Researcher: The target is an ABM domain-containing protein from Actinomycetes: MILIVLKAQIRPEKRTEWLAGIDRYTQQVRSEPGNISFDYYQNAGDENEFVLVEVFADSAAGDAHVATQHAQEFFPFMATVVAEKPRINYQNLDGDAWSEMAEVTPVD

The starting binder is an 84-residue minibinder: SAEDLSPLQQIEIYRENLAWIRERAEREDAEDRAIEEQGGEAAEEARERRVARHERFLEIEAVYEARIRQLMEQDERERAARNQ

Co-folded model of the target and the binder:
Amino acid sequence: MILIVLKAQIRPEKRTEWLAGIDRYTQQVRSEPGNISFDYYQNAGDENEFVLVEVFADSAAGDAHVATQHAQEFFPFMATVVAEKPRINYQNLDGDAWSEMAEVTPVD
Amino acid sequence: SAEDLSPLQQIEIYRENLAWIRERAEREDAEDRAIEEQGGEAAEEARERRVARHERFLEIEAVYEARIRQLMEQDERERAARNQ
Repeated sequence: MILIVLKAQIRPEKRTEWLAGIDRYTQQVRSEPGNISFDYYQNAGDENEFVLVEVFADSAAGDAHVATQHAQEFFPFMATVVAEKPRINYQNLDGDAWSEMAEVTPVD
Repeated sequence: SAEDLSPLQQIEIYRENLAWIRERAEREDAEDRAIEEQGGEAAEEARERRVARHERFLEIEAVYEARIRQLMEQDERERAARNQ
């Protein structure tokens, strides 16, 4: 499993353009056979900080992703909307990216 | 919008991305080569991963270089138009 966590600071004046672009990109990435999940989140304490959490089946799926037309088009687009170079954590994991949190069970 | 970037600015982005992808592939290759030196079944699997990774990297490189070539041609056309 490939786990990617990306942190991006978005220029305030570009946030509306960013939201439209990342919504479109999300749908395109989710259409890839090797994509397990692709989600983006806005920081509750900083409306211009976004986190992307991406899971791909394996290294081959991750490589196919960066070779897609939509990924190639997204990288230059992202450069026009970020306030600084994004930070990325790329991990190749054995097994599933997620497990259940034992410490918390929802109450009725 | 990406349309706000010149062809040369876009070329730089693609070259930087390709360099980062290459560097990651090289790190993974080094890990697999260390396993290959240990021999056995794990070494065969590591060799197969490394060969497959190289082939996938060549595909990525070909796609990115083709895009860079298109942008270089666009830059030349735009420069020629400005000189007329």

Where do they meet?

Modeller: Two binder helices and the N-terminal loop lie against a mostly helical surface of the target, including its D63, V66, Q72, F75 and P76, and reach its strand residues I88 and Y90. Every structure and binding effect here is computed, with nothing measured experimentally. Each variant is compared with the baseline, the best design so far.

Researcher: How would A2L with Y64A change the interaction with the target?

Modeller: They are predicted to weaken it greatly. The binder's A2, in the loop, rests on the target's P76. Its Y64, in helix 2, lies against the target's Q72 and hydrogen bonds to the backbone of V66. The variant has no reliable pose. Alanine cannot replace that ring or hydroxyl, but the bulkier leucine could also be responsible.

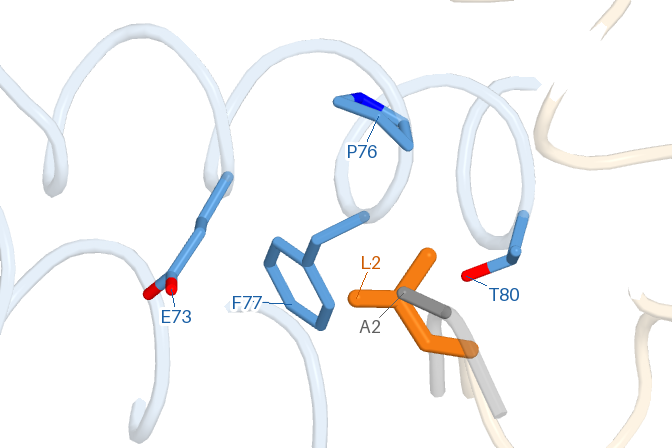
A2L near the target's P76 and F77, with the old side chain gray, the new one orange and target residues blue. Throughout, dashed lines are the polar contacts of just the one model drawn; the description keeps to bonds found in a majority of the models.

Researcher: Should R24W be avoided?

Modeller: Yes, predicted binding drops sharply. The binder's R24, in helix 1, forms a salt bridge with the target's D63 and leans on its Y90. With tryptophan, the binder cannot be placed confidently. A rigid, uncharged ring may fit poorly where a flexible, positive side chain reaches both partners.

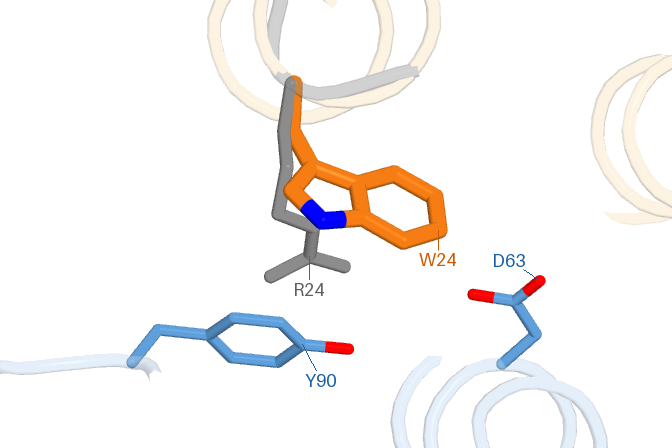
R24W overlaid on the baseline pose, beside the target's D63 and Y90.

Researcher: Does the E28I variant bind more tightly than the baseline?

Modeller: No, modelled binding is much weaker. The binder's E28, in helix 1, only grazes the target's Y90, and isoleucine makes no lasting contact. Elsewhere, the binder's A2 gains packing on the target's F77, and its R56 a hydrogen bond to the target's S59. These contacts don't explain the drop.

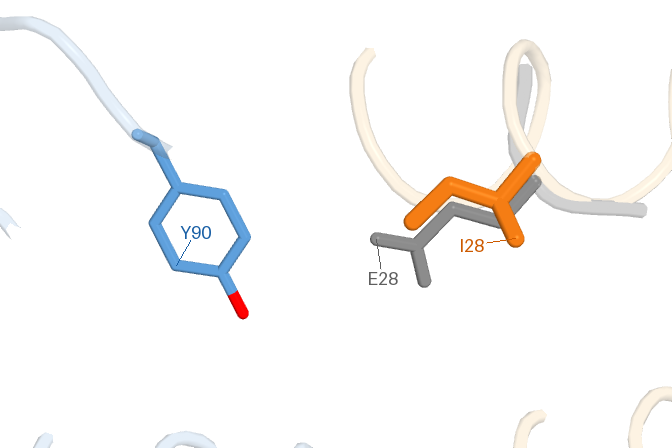
E28I beside the target's Y90.

Researcher: Determine whether binding rises after W20K with R67T.

Modeller: No, it is predicted to fall steeply. The binder's W20, in helix 1, covers the target's I88, while lysine finds no stable partner. At binder position 67, in helix 2, threonine hydrogen bonds to the target's Q72, which arginine only brushes. Losing the ring's hydrophobic cover is a plausible cause, though the mutations aren't separated.

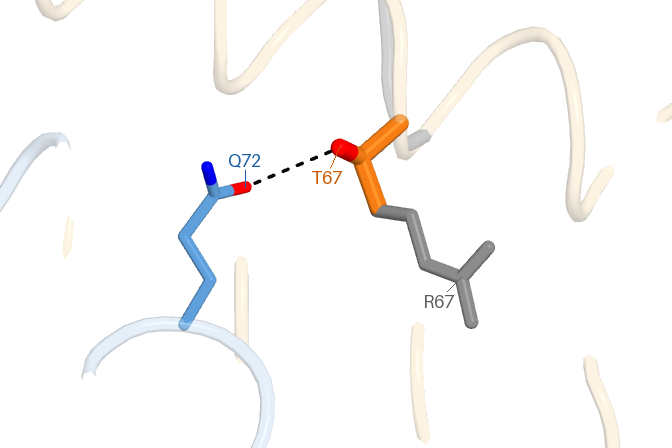
R67T beside the target's Q72.

Researcher: Say what I60A does to the interaction.

Modeller: It loosens the modelled interaction severely. The binder's I60, in helix 2, sits against the target's D63 and V66, and the alanine variant has no dependable pose. A lone methyl group probably leaves too much of that space empty.

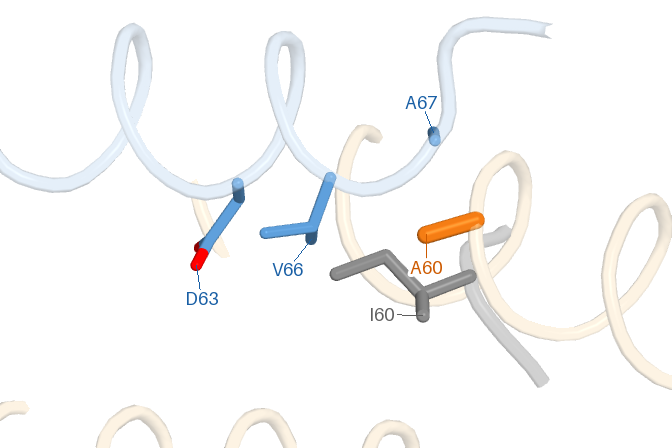
I60A near the target's D63, V66 and A67.

Researcher: How would I13M change the interaction?

Modeller: It is expected to weaken it greatly. The binder's I13, in helix 1, nestles against the target's F75 and P76. With methionine, the pose becomes uncertain. Both side chains are hydrophobic, so the compact, branched shape of isoleucine may be what suits these rings.

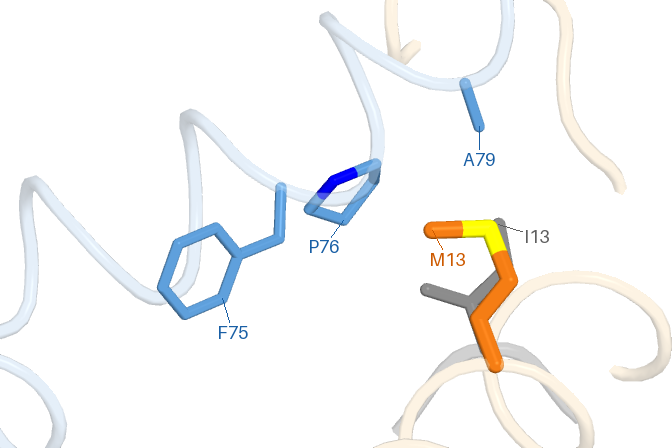
I13M near the target's F75, P76 and A79.

Researcher: Should R56V be avoided?

Modeller: Yes, computed binding drops heavily. The binder's R56, in helix 2, lies along the target's A60 and D63 and forms a salt bridge with that aspartate. The valine variant yields no trustworthy pose, presumably because valine has neither the reach nor the charge.

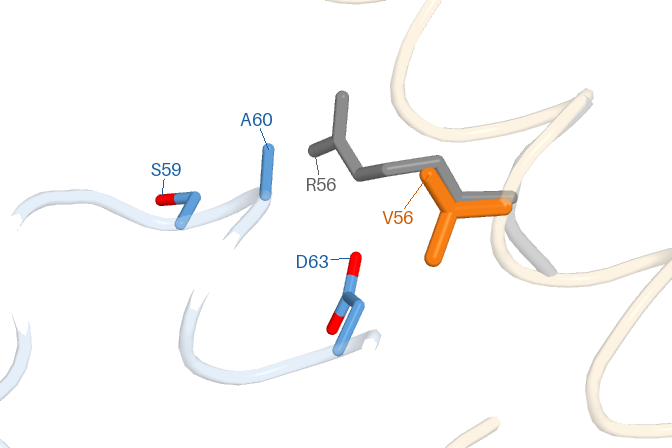
R56V overlaid on the baseline pose, near the target's S59, A60 and D63.

Researcher: Does the variant with R24L and I60K bind more tightly than the baseline?

Modeller: No, it is predicted to bind far more weakly, and its placement is unresolved. Leucine cannot keep the salt bridge from the binder's R24 to the target's D63. Lysine puts a charge where the binder's I60 meets the target's nonpolar V66. Either could be costly, even with the target's acidic D63 near that lysine.

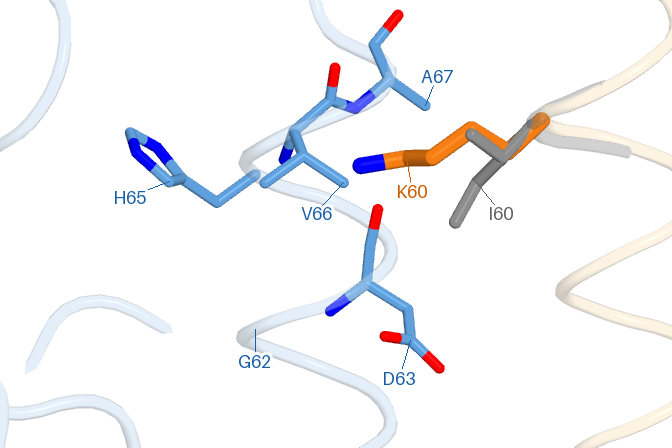
I60K overlaid on the baseline pose, near the target's D63, V66 and A67.

Researcher: Determine whether binding rises after V63T.

Modeller: Yes, it rises in the prediction, and this variant becomes the baseline. The binder's V63, in helix 2, only skims the target's A67 and Q72. Threonine hydrogen bonds to Q72, and the binder's R67 now packs against and hydrogen bonds to that glutamine too. Threonine keeps valine's approximate shape while adding a hydroxyl, which likely suits the neighbouring amide.

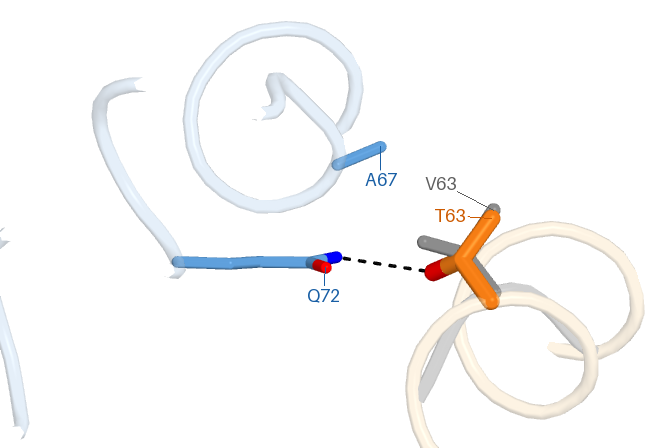
V63T beside the target's A67 and Q72.

Researcher: Say what S1Y with R56V does to the interaction.

Modeller: The pair loosens the predicted interaction drastically, leaving no convincing pose. In the baseline, the binder's S1 hydrogen bonds through its backbone to the target's E17, and its R56 pairs with the target's D63. R56V is already very damaging alone, so this says little about tyrosine at the terminus.

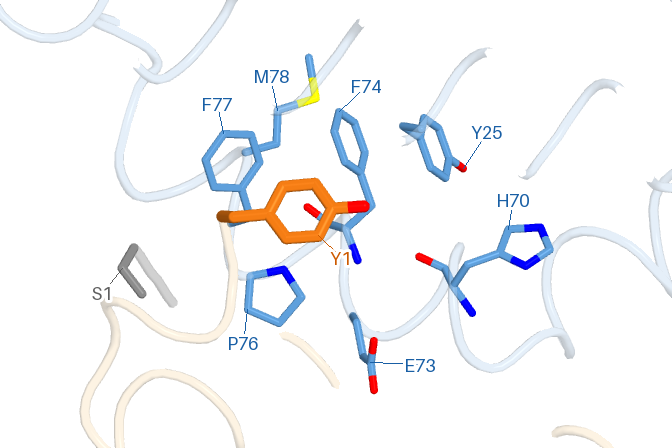
S1Y overlaid on the baseline pose, near the target's E73, F74, P76 and F77.

Researcher: How would L5Q change the interaction?

Modeller: It would weaken it substantially, according to the prediction. The binder's L5, in the loop, spans the target's P76 and T80, whereas glutamine keeps only T80. A polar amide is probably a poor partner for the nonpolar proline ring.

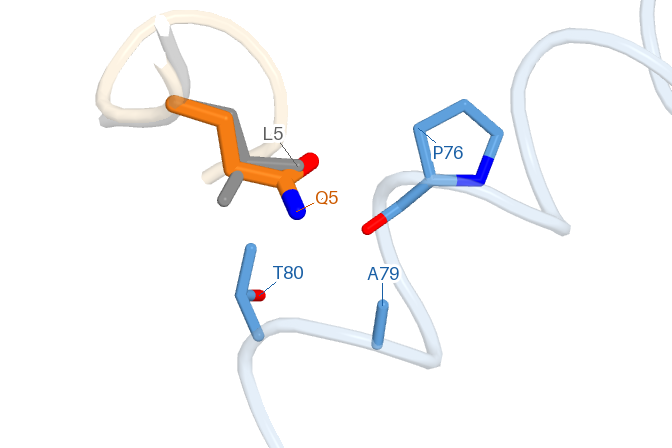
L5Q near the target's P76, A79 and T80.

Researcher: Should E16D be avoided?

Modeller: Not necessarily; it is predicted to be about neutral, and the baseline stays. The binder's E16, in helix 1, has only marginal contact with the target's K85, and the shorter aspartate has no persistent contact. Despite the opposite charges, that pairing seems to contribute little.

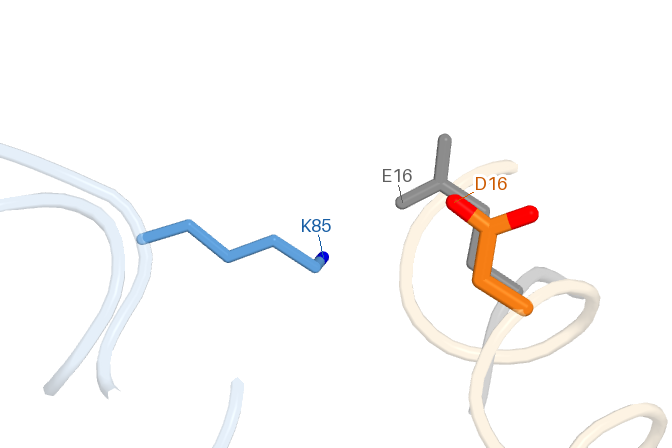
E16D beside the target's K85.

Researcher: Does the variant with L5I and R24H bind more tightly than the baseline?

Modeller: No, predicted binding is weaker. Isoleucine at binder position 5 keeps the target's T80 but loses P76, as glutamine does, so shape may matter alongside hydrophobicity. Histidine at binder position 24 keeps the target's Y90 but loses the salt bridge to D63. The binder's R67 also lets go of the target's Q72. The cost can't be assigned to either mutation alone.

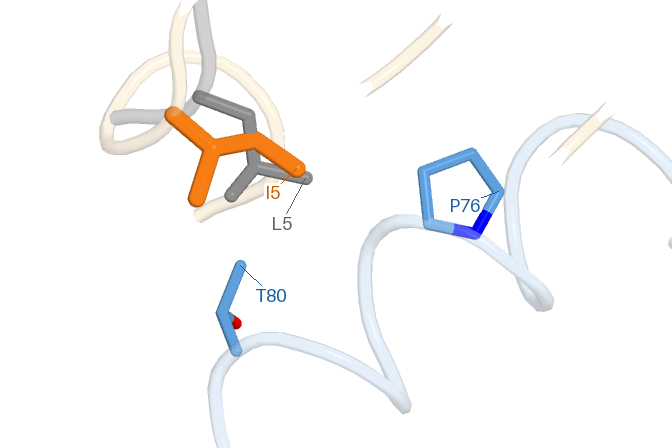
L5I beside the target's P76 and T80.

Researcher: Determine whether binding rises after S1L with R56F.

Modeller: No, computed binding falls a long way, and no pose is well supported. The binder's S1 holds the target's E17 through its backbone, so leucine's effect there is unclear. Phenylalanine at binder position 56 offers bulk but no charge for the target's D63. That fits a need for arginine, without isolating it.

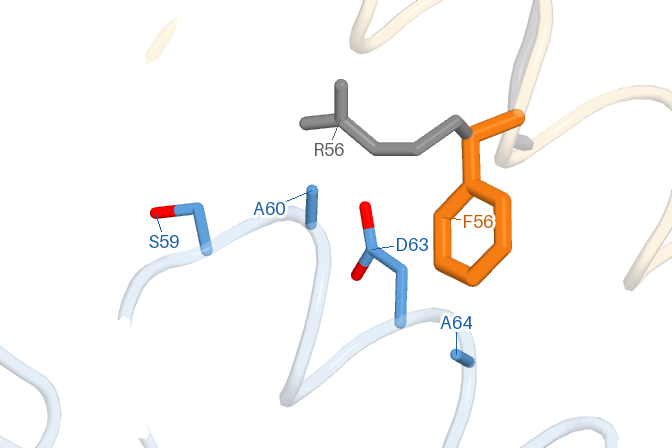
R56F overlaid on the baseline pose, near the target's S59, A60 and D63.

Researcher: Say what E28L does to the interaction.

Modeller: It loosens the modelled interaction greatly. The binder's E28 lightly touches the target's S59, Y90 and N92, and with leucine the binder has no settled position. Both hydrophobic replacements fare badly, so this polar edge may prefer a polar side chain, though such faint contacts don't account for so large an effect.

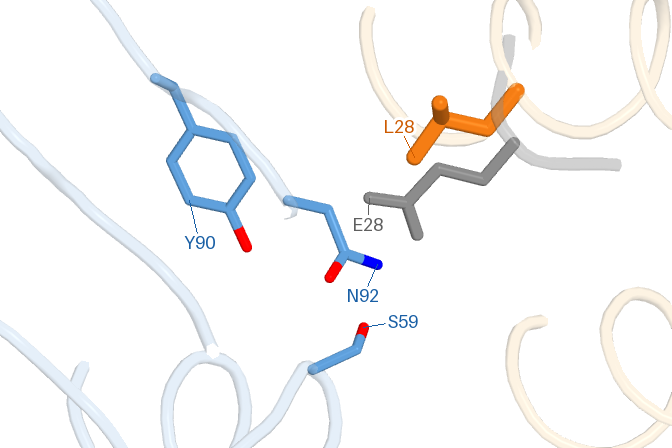
E28L near the target's S59, Y90 and N92.

Researcher: How would N17M change the interaction?

Modeller: It is predicted to strengthen it, so N17M joins V63T in the baseline. The binder's N17, in helix 1, already meets the target's F75, and methionine keeps that contact. Its flexible, nonpolar side chain probably suits the aromatic ring better than an amide does. The binder's E28 also gains a hydrogen bond to the target's S59.

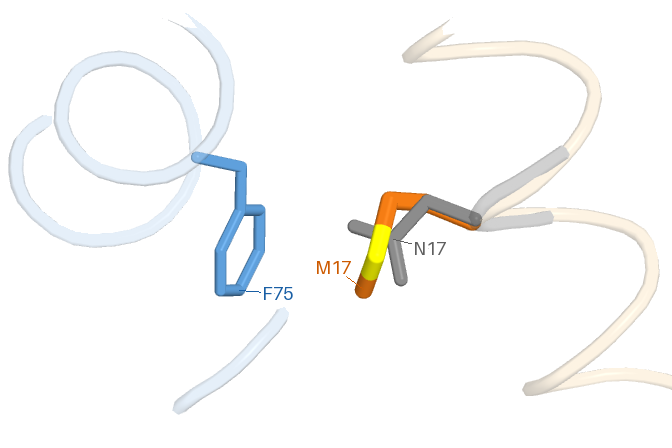
N17M beside the target's F75.

Researcher: Should R67S be avoided?

Modeller: Yes, predicted binding drops. The binder's R67 both hydrogen bonds to and packs against the target's Q72, while serine keeps only the hydrogen bond. The bond from the binder's E28 to the target's S59 also disappears. As with threonine earlier, a short hydroxyl side chain reaches the glutamine, but arginine's length may add something in this baseline.

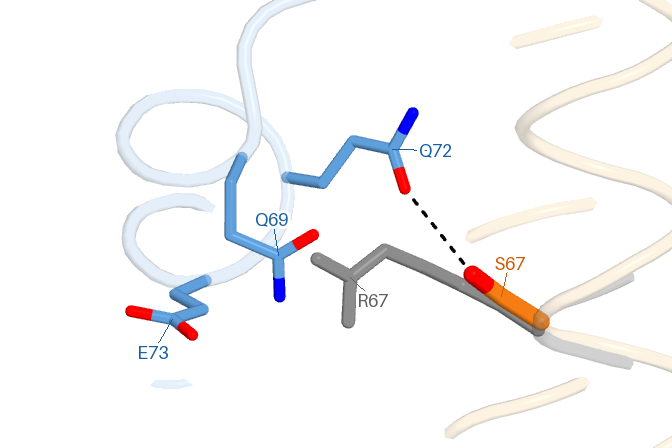
R67S near the target's Q69, Q72 and E73.

Researcher: Does the variant with Y14L and I60V bind more tightly than the baseline?

Modeller: Yes, it is predicted to bind more tightly, and both mutations are kept. Leucine at binder position 14, in helix 1, still lies against the target's Q72, but gives up tyrosine's hydrogen bond to that residue's backbone and its contact with P76. Valine at binder position 60 keeps the target's D63 and loses V66.

Meanwhile, the binder's M17 and Y64 gain packing on the target's V66, and its A2 on the target's F77. The binder's E28 releases the target's S59, and its R67 releases the target's Q72. Slightly smaller side chains may let the helices settle differently, but neither mutation can be credited alone.

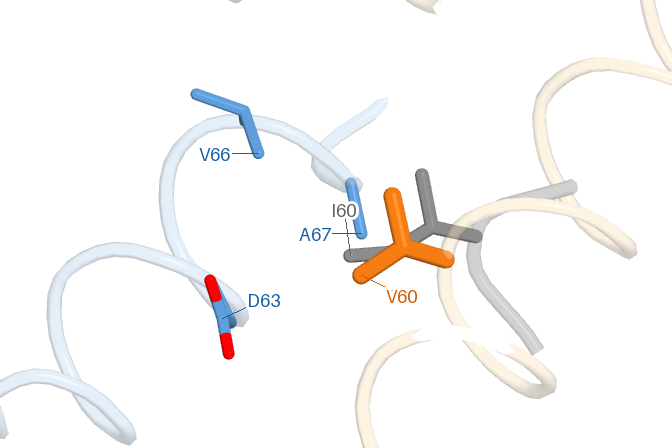
I60V near the target's D63, V66 and A67.

Researcher: Which design is best overall?

Modeller: The one carrying Y14L, N17M, I60V and V63T. Its predicted binding is far better than the starting design's, and its interface is modelled with confidence. Its sequence is: SAEDLSPLQQIEILREMLAWIRERAEREDAEDRAIEEQGGEAAEEARERRVARHERFLEVEATYEARIRQLMEQDERERAARNQ

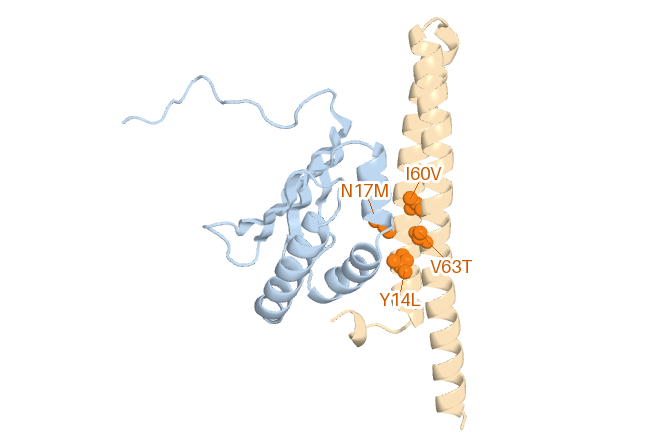
The final complex, with the target pale blue, the binder pale orange and the side chains that differ from the start as orange spheres.

Researcher: What does this target want from a binder?

Modeller: The predictions favor well-fitted nonpolar side chains over the target's V66, F75 and P76. On the binder, that means leucine at 5, isoleucine at 13 and methionine at 17, with I21 also resting on the target's V66. Valine at binder position 60 does well alongside leucine at 14. The binder's W20 covers the target's I88 and Y90, and its Y64 hydrogen bonds to the target's V66 backbone, though both are changed only in paired mutations.

Among polar contacts, the predictions favor the binder's R56 against the target's D63, and a small hydroxyl side chain, the binder's T63, against the target's Q72. The binder's R24, E28 and R67 also fare better than their replacements, although the final contacts don't fully explain why: R24 ends up against the target's Y90 without its salt bridge.

The changes to avoid on the binder are shrinking position 60 to alanine, making 5 polar, exchanging the branched side chain at 13 for methionine, and putting hydrophobic residues at 24, 28 or 56. Added hydrophobicity is predicted to help where it meets a matching surface, as at the target's F75, and to hurt at the polar positions tried.